Researcher: The target is an S1 motif domain-containing protein from Spiroplasma: MLNKGQIINAKVTSIVNYGVFSEVYTEDGELIAKGLIHISELSDFFVRDINSFFAIGDVIEVQVLEFDAPKKQVKLSYKALHPELLKGSENKIQETGDGFSRLEDSIDDSINNN

The starting design is a 77-residue minibinder: SYEAMKLKKYVELIKGSEPKSVDEADLLLSALDRLENELTGHMRNGGRYDRALAYKLMPQAQDIIKRIKAKIKELEQ

Predicted starting complex, target first:
């Protein structure tokens, strides 16, 4: 059972020019659903080559947009969990690699209470 | 609008799609159904440019849907 807005891990099974196909498993390893992360849900910005960001076999954190229980199909979003990939977000900090969350962690570690 | 231009890009990207399994094709059809709903929204409530773009894209999306449905039938054999 997957709910809209739920944050889950999905295993990448196929990468195509319009998105990323994936599989969602329980903690016990039982397949719950197969999903597509449409390219529009990877980033609000231009994605030149999806293969440069993901590889088959990767486990990535995604948000459930919609679950079709009879078909065991799920629609997923990657960008929903990455504010730096959303157009009009208040995150204006340039990040390399994994985005804003790494910078916040670095700031927390490096700032000595000033 | 930016949202409408994104839909144009996605129609262009999926025009030549060749799903390799019934599961992939069925998931793509679900995404295309959402695309149709978004295009309908622009056709009803969009500005002049967005409406014109949505009217141009809708038949292309419908042609792709028809092709993918035929692909499912072929793959189920």
């Amino acid at each position: 059972m997957l709910n809209k807005g739920q944050i889950i891990n999905a295993k990448v099974t196929s990468i195509v020019n319009y998105g990323v196909f994936s599989e969602v498993y329980t903690e016990d390893g039982e397949l719950i659903a197969k999903g597509l992360i449409h390219i529009s849900e990877l980033s609000d910005f231009f994605v030149r080559d999806i293969n440069s960001f993901f590889a088959i076999g990767d486990v990535i954190e995604v948000q459930v947009l919609e679950f079709d229980a009879p078909k065991k199909q799920v629609k997923l979003s990657y960008k929903a969990l990455h504010p730096e990939l959303l157009k009009g977000s208040e995150n204006k900090i340039q990040e390399t690699g994994d985005g804003f969350s790494r910078l916040e962690d670095s700031i927390d570690d490096s700032i000595n209470n000033n | 609008s930016y949202e409408a231009m994104k839909l144009k890009k996605y129609v262009e990207l999926i025009k030549g799609s060749e799903p390799k399994s019934v599961d992939e094709a069925d998931l793509l059809l679900s995404a295309l159904d959402r695309l149709e709903n978004e295009l309908t929204g622009h056709m009803r409530n969009g500005g002049r440019y967005d409406r014109a773009l949505a009217y141009k894209l809708m038949p292309q999306a419908q042609d792709i849907i028809k092709r993918i449905k035929a692909k499912i039938k072929e793959l189920e054999q």

Where do they meet?

Modeller: The binder's first helix lies against target residues including His38, Ile39 and the loop carrying Asp44 and Phe46. Its second helix covers strands bearing target Phe21, Lys34 and Gln73. Both helices and their connecting loop touch target Tyr18. Every structure and effect here is computed, with no experimental confirmation. Each mutant is compared with the reference, meaning the best design so far.

Researcher: Which word fits the predicted binding of the E24D mutant, stronger or weaker?

Modeller: Weaker. Binder Glu24, in the second helix, rests against target Phe21. Aspartate keeps the charge but is one carbon shorter, so it may reach the ring less well. The mutant has no reliable bound structure to confirm that.

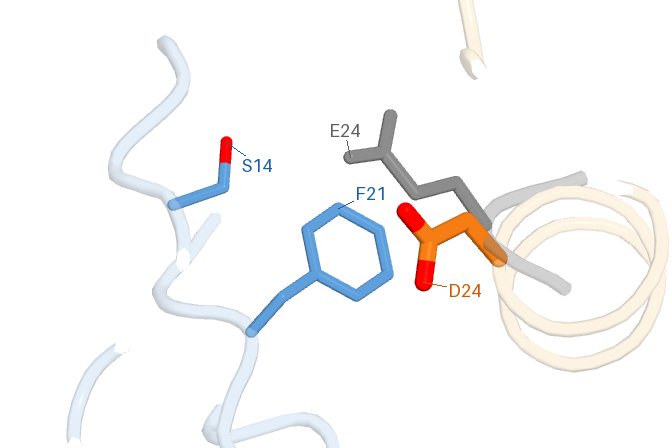
E24D beside target Ser14 and Phe21, with the old side chain gray, the new one orange and target residues blue. Here and below, any dashes link polar atoms that lie close in one sampled model; the text follows the consensus of the predictions, so the two can differ.

Researcher: With E24V, would you expect a stronger or weaker binder?

Modeller: Weaker, and its placement is uncertain. A hydrophobic residue might seem to suit target Phe21, but valine is short and branches near the backbone, which helices generally dislike.

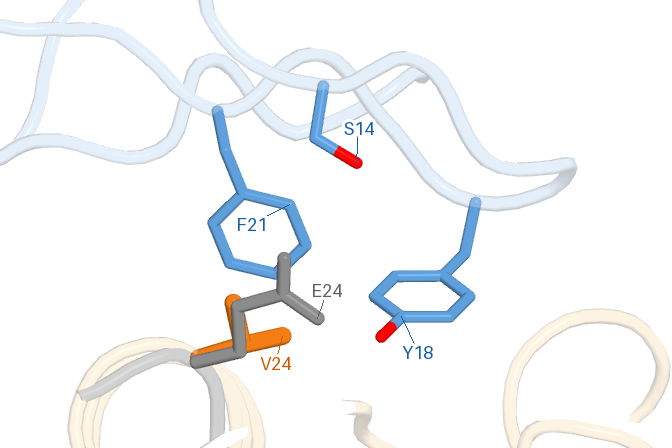
E24V overlaid on the reference pose, near target Ser14, Tyr18 and Phe21.

Researcher: Is E24M predicted to bind more strongly?

Modeller: No, it appears to bind more weakly, with no dependable pose. Methionine is long and comfortable in helices, so reach alone seems insufficient. Position 24 may need glutamate's length and charge together.

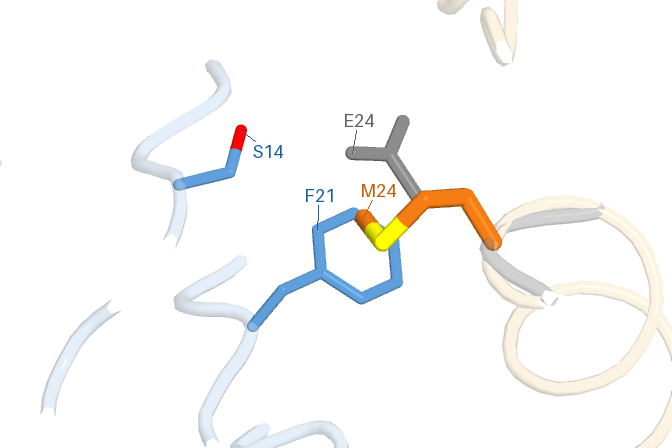
E24M overlaid on the reference pose, near target Ser14 and Phe21.

Researcher: Could D23I cost the binder some grip?

Modeller: Yes, the predicted grip loosens. Binder Asp23, in the second helix, lies against target Lys34 and forms a salt bridge with it. Isoleucine cannot pair with that charge, a plausible cause, though the mutant's own contacts are unresolved.

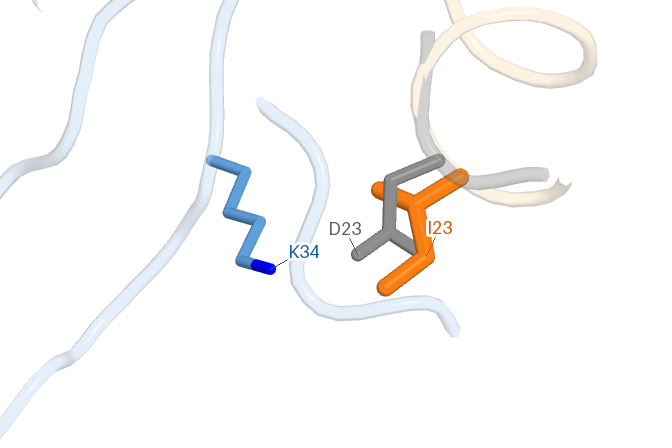
D23I overlaid on the reference pose, beside target Lys34.

Researcher: Suppose L13W is introduced. What happens to binding?

Modeller: Predicted binding decreases. Binder Leu13, in the first helix, touches target Ile39 and has a backbone hydrogen bond with target Asn17. The mutant cannot be placed reliably, but tryptophan may simply be too bulky here.

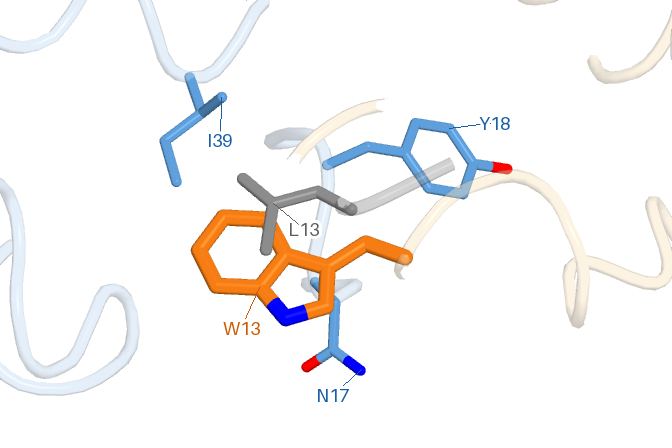
L13W with target Asn17, Tyr18 and Ile39.

Researcher: Stronger or weaker for Y10D?

Modeller: Neither; the prediction is about equal, so the reference stands. Binder Tyr10, in the first helix, lies across target His38, Ile39 and Ser40. Aspartate touches only His38 of these, but hydrogen-bonds to it. Elsewhere, binder Arg34 gains a salt bridge with target Glu66, while binder Tyr2 leaves target Asp44 and Lys87. The gains and losses may cancel.

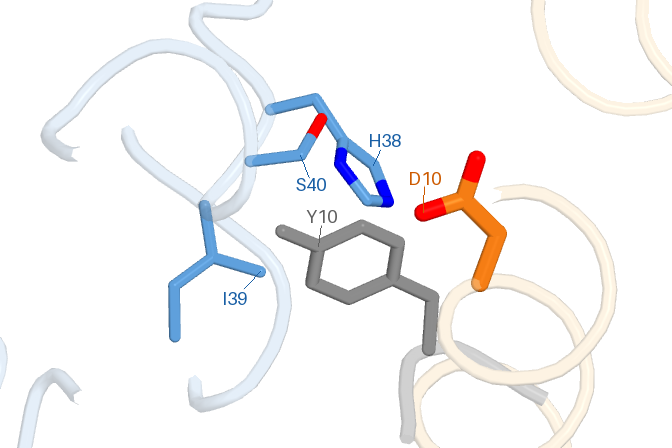
Y10D with target His38, Ile39 and Ser40.

Researcher: Would A31M make a stronger or weaker binder?

Modeller: A weaker one, as modelled. Binder Ala31, in the second helix, only grazes target Leu36 and His38. That gap may be too small for methionine, although there is no trustworthy pose to show a clash.

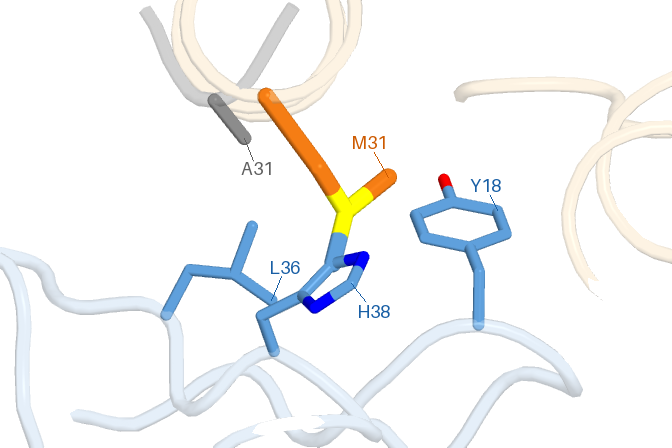
A31M with target Tyr18, Leu36 and His38.

Researcher: Is the L27M mutant predicted to bind more strongly?

Modeller: No, it appears comparable and is not kept. Binder Leu27, in the second helix, sits among target Phe21, Lys34, Gly35 and Gln73. Flexible, hydrophobic methionine keeps those contacts and adds target Leu36. However, binder Lys6 loses its salt bridge to target Asp44, along with an unfavorable approach to target Lys79, and binder Tyr2 stops packing against that aspartate.

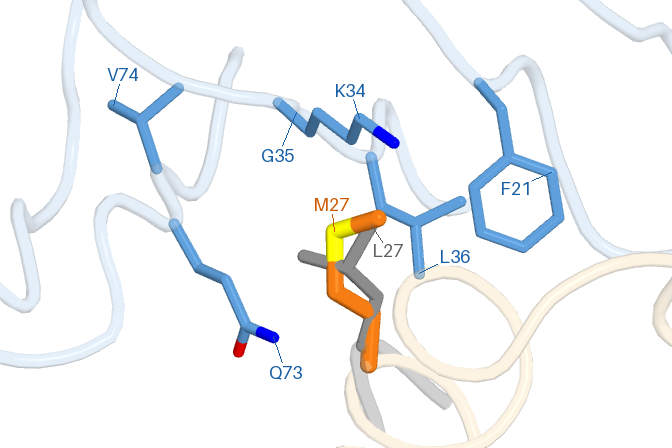
L27M with target Phe21, Lys34, Gly35, Leu36 and Gln73.

Researcher: Could Y10N loosen the binder's hold?

Modeller: Yes, the computed hold loosens, and the pose is uncertain. Asparagine resembles the tolerated aspartate in size but is neutral. Perhaps position 10 needs either tyrosine's broad surface or a negative charge beside target His38.

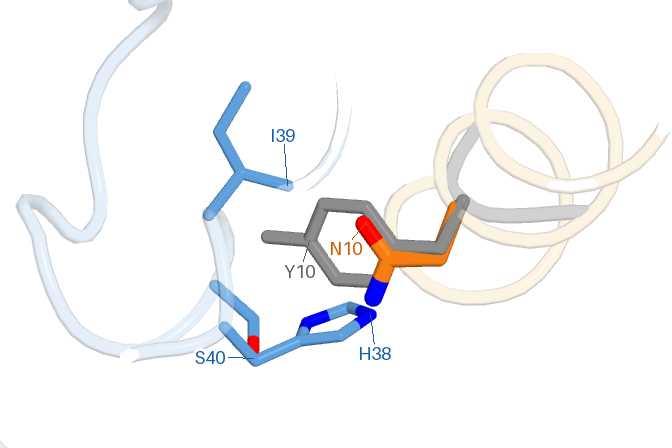
Y10N overlaid on the reference pose, near target His38, Ile39 and Ser40.

Researcher: What happens to binding with L27Y?

Modeller: It is predicted to decrease, with no convincing bound arrangement. The space between target Phe21 and Gln73 accepts leucine or methionine, but may not accommodate a large, rigid ring.

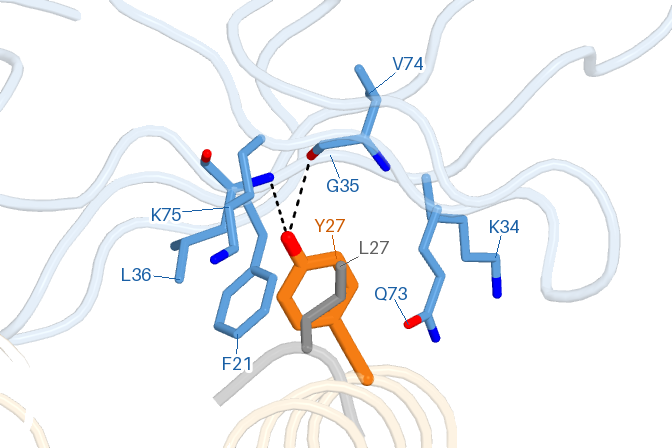
L27Y with target Phe21, Lys34, Leu36, Gln73 and Lys75.

Researcher: Pick the word for K9Y: stronger or weaker?

Modeller: Stronger in the prediction, and this mutant becomes the reference. Binder Lys9, in the first helix, leans on target Phe46, and so does tyrosine, whose ring probably offers a better surface for an aromatic partner. Binder Tyr2 also shifts from target Asp44 and Lys87 to target Phe46, touching it and hydrogen-bonding to its backbone. Binder Glu3 gains a salt bridge with target Lys87, so the benefit may be spread along the helix.

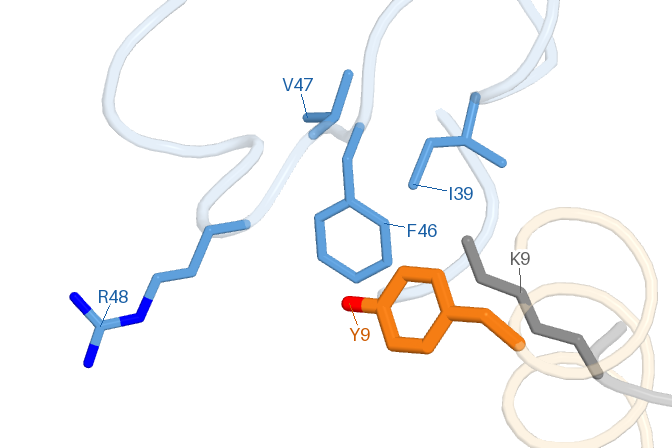
K9Y with target Ile39, Phe46, Val47 and Arg48.

Researcher: If L27M were added to this reference, would it bind more strongly or more weakly?

Modeller: Neither; predicted binding is comparable. Binder Leu27 now already touches target Leu36, as well as target Phe21, Gly35 and Gln73. Methionine adds target Lys34 without evident benefit, so leucine stays.

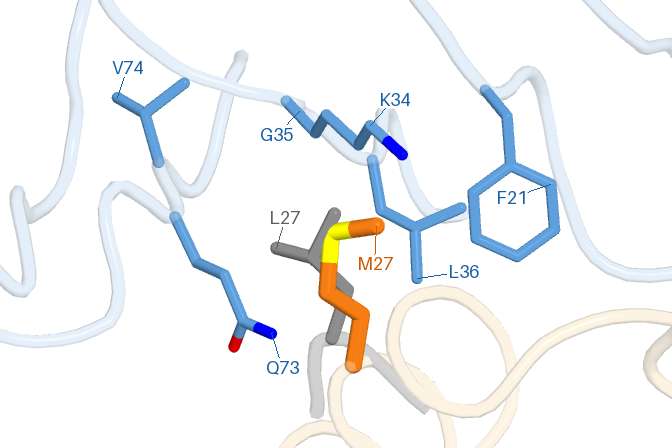
L27M in the K9Y background, with target Phe21, Lys34, Leu36 and Gln73.

Researcher: Is A31Q expected to strengthen binding?

Modeller: No, it appears to weaken it. Binder Ala31 rests on target His38 in this reference, and glutamine's placement is unclear. Since polar glutamine and hydrophobic methionine both fare worse, size is the likelier problem.

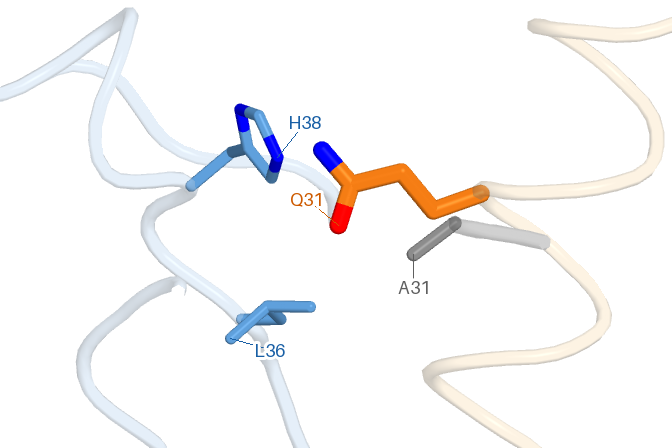
A31Q with target Leu36 and His38.

Researcher: Could L27T cost some grip?

Modeller: Yes, the predicted grip loosens greatly, and no reliable pose emerges. Threonine is shorter, more polar and less suited to a helix than leucine. It probably leaves the hydrophobic patch around target Phe21 and Leu36 poorly covered.

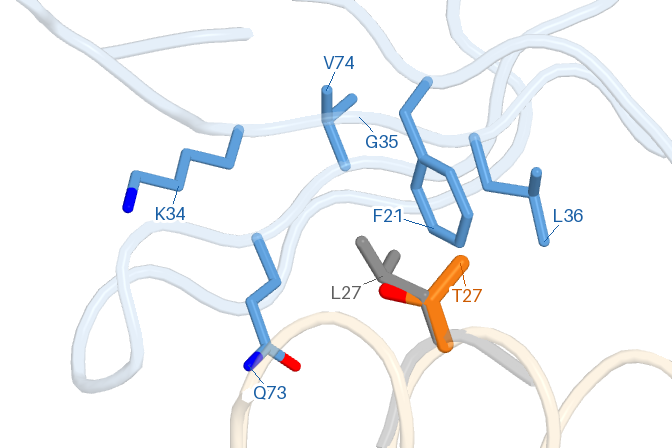
L27T overlaid on the reference pose, near target Phe21, Gly35, Leu36 and Gln73.

Researcher: Say L28I goes in. What happens to binding?

Modeller: Computed binding decreases. Leucine and isoleucine at this second-helix position both touch target Tyr18, and binder Leu27 even gains contact with target Lys34. The contacts don't explain the loss; isoleucine's earlier branching may suit the helix less well.

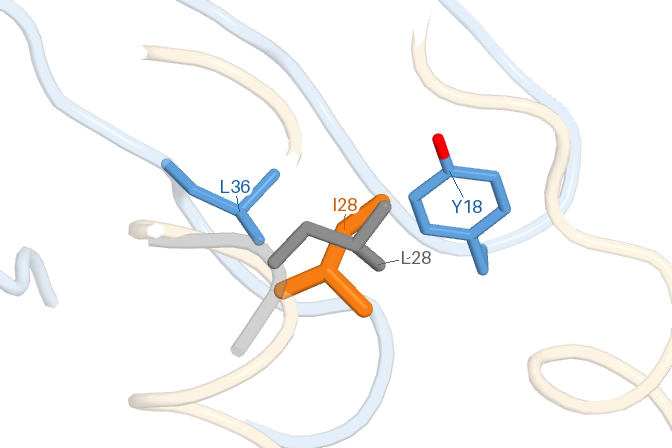
L28I with target Tyr18 and Leu36.

Researcher: And D23I on the current reference: stronger or weaker?

Modeller: Weaker again, by prediction. Here binder Asp23 hydrogen-bonds to target Gln73 besides pairing with target Lys34. The mutant's pose is unsettled, but an isoleucine side chain can supply neither polar interaction.

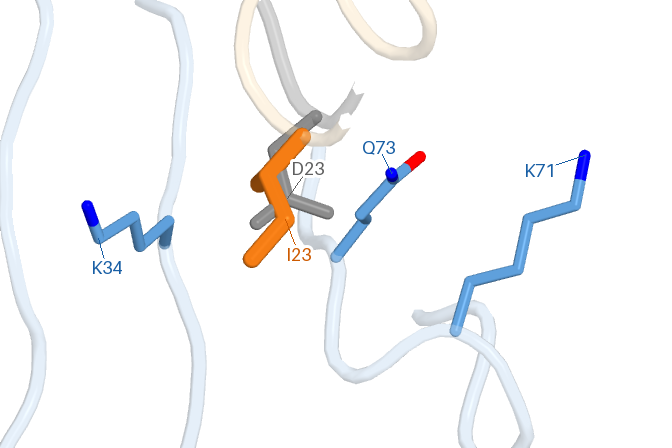
D23I with target Lys34, Lys71 and Gln73.

Researcher: Would you call the S17A mutant a stronger or weaker binder?

Modeller: Far stronger, as predicted, and it becomes the reference, retaining K9Y. Binder residue 17 lies in the loop between the first two helices and touches target Tyr18 as either serine or alanine. Removing the hydroxyl may avoid burying a polar group against that ring. Binder Leu13 also regains contact with target Ile39, though these modest changes don't fully explain so large an effect.

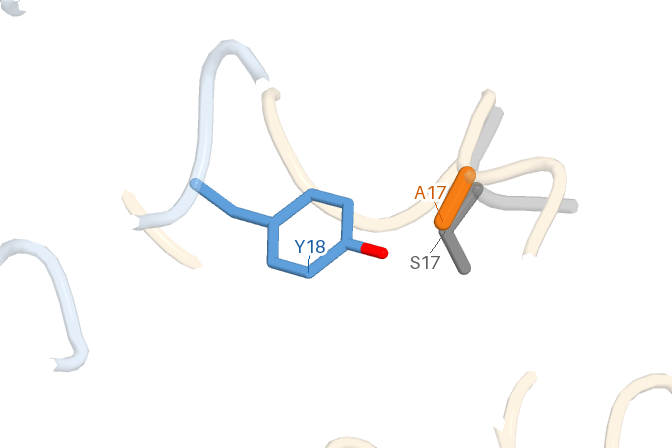
S17A beside target Tyr18.

Researcher: Is I14M predicted to bind more strongly?

Modeller: Yes, it appears to, and the substitution joins the reference. Binder Ile14, in the first helix, touches target Tyr18. Methionine keeps that contact and extends to target His38, so its longer, unbranched chain plausibly helps by spanning both rings. Binder Asp26 also settles against target Gln73.

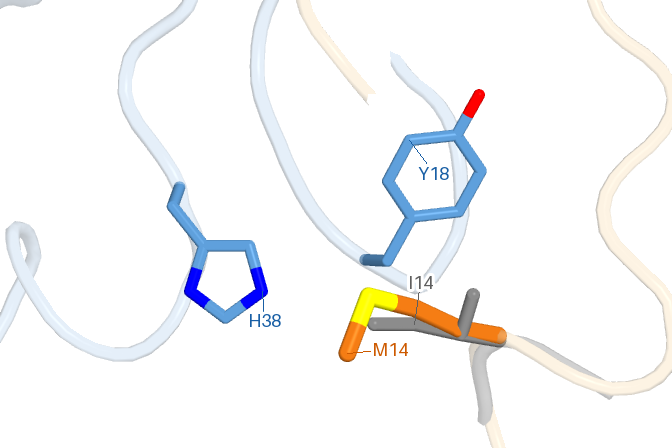
I14M with target Tyr18 and His38.

Researcher: Could A17I cost the binder some of its hold?

Modeller: Yes, the modelled hold loosens sharply, so alanine stays. Isoleucine's placement is uncertain, but the space binder Ala17 occupies against target Tyr18 is probably tight. Taken with serine, this suggests the position needs something both small and nonpolar.

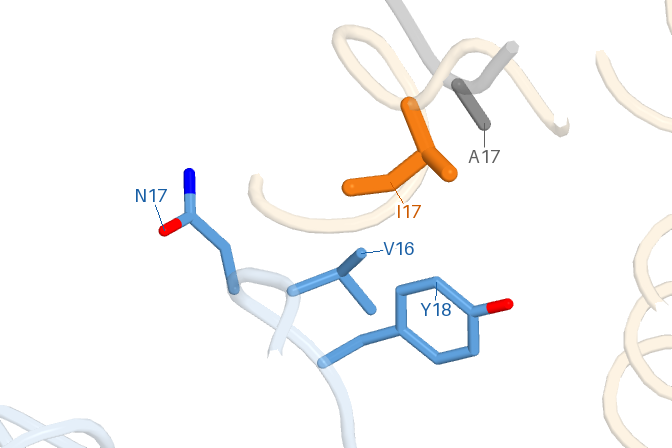
A17I with target Val16, Asn17 and Tyr18.

Researcher: Which design ranks best overall?

Modeller: The one combining K9Y, I14M and S17A. It is predicted to bind far better than the start, with a confidently modelled interface: SYEAMKLKYYVELMKGAEPKSVDEADLLLSALDRLENELTGHMRNGGRYDRALAYKLMPQAQDIIKRIKAKIKELEQ

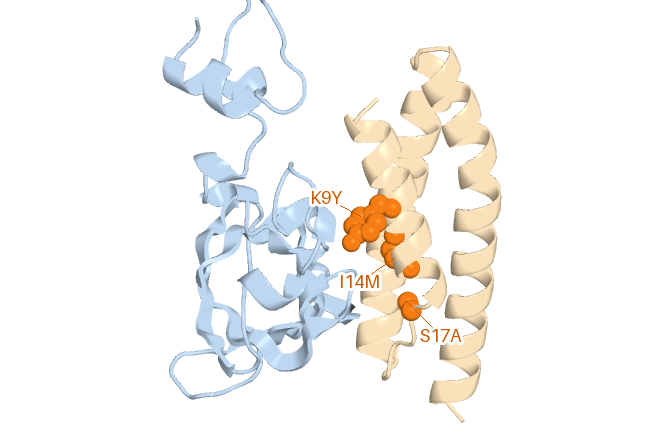
The final complex, with the target pale blue, the binder pale orange and the side chains changed by K9Y, I14M and S17A as orange spheres.

Researcher: What does this target want from a binder?

Modeller: The predictions favor closely fitted side chains around its rings. Target Tyr18 prefers small alanine at binder position 17, leucine at 28 and methionine at 14, which also reaches target His38. Target Phe46 favors tyrosine over lysine at binder position 9. The patch at target Phe21 and Leu36 takes leucine or methionine at binder position 27.

Charge appears to matter too: the predictions favor binder Asp23 beside target Lys34 and Gln73, and binder Glu24 over a shorter or hydrophobic replacement. Binder position 10 accepts tyrosine or aspartate, but fares worse with asparagine.

On the binder, they argue against extra bulk at 13, 17 and 31, tyrosine or threonine at 27, and isoleucine at 23 or 28. Added hydrophobic surface seems to help only where its shape fits and it displaces no useful charge.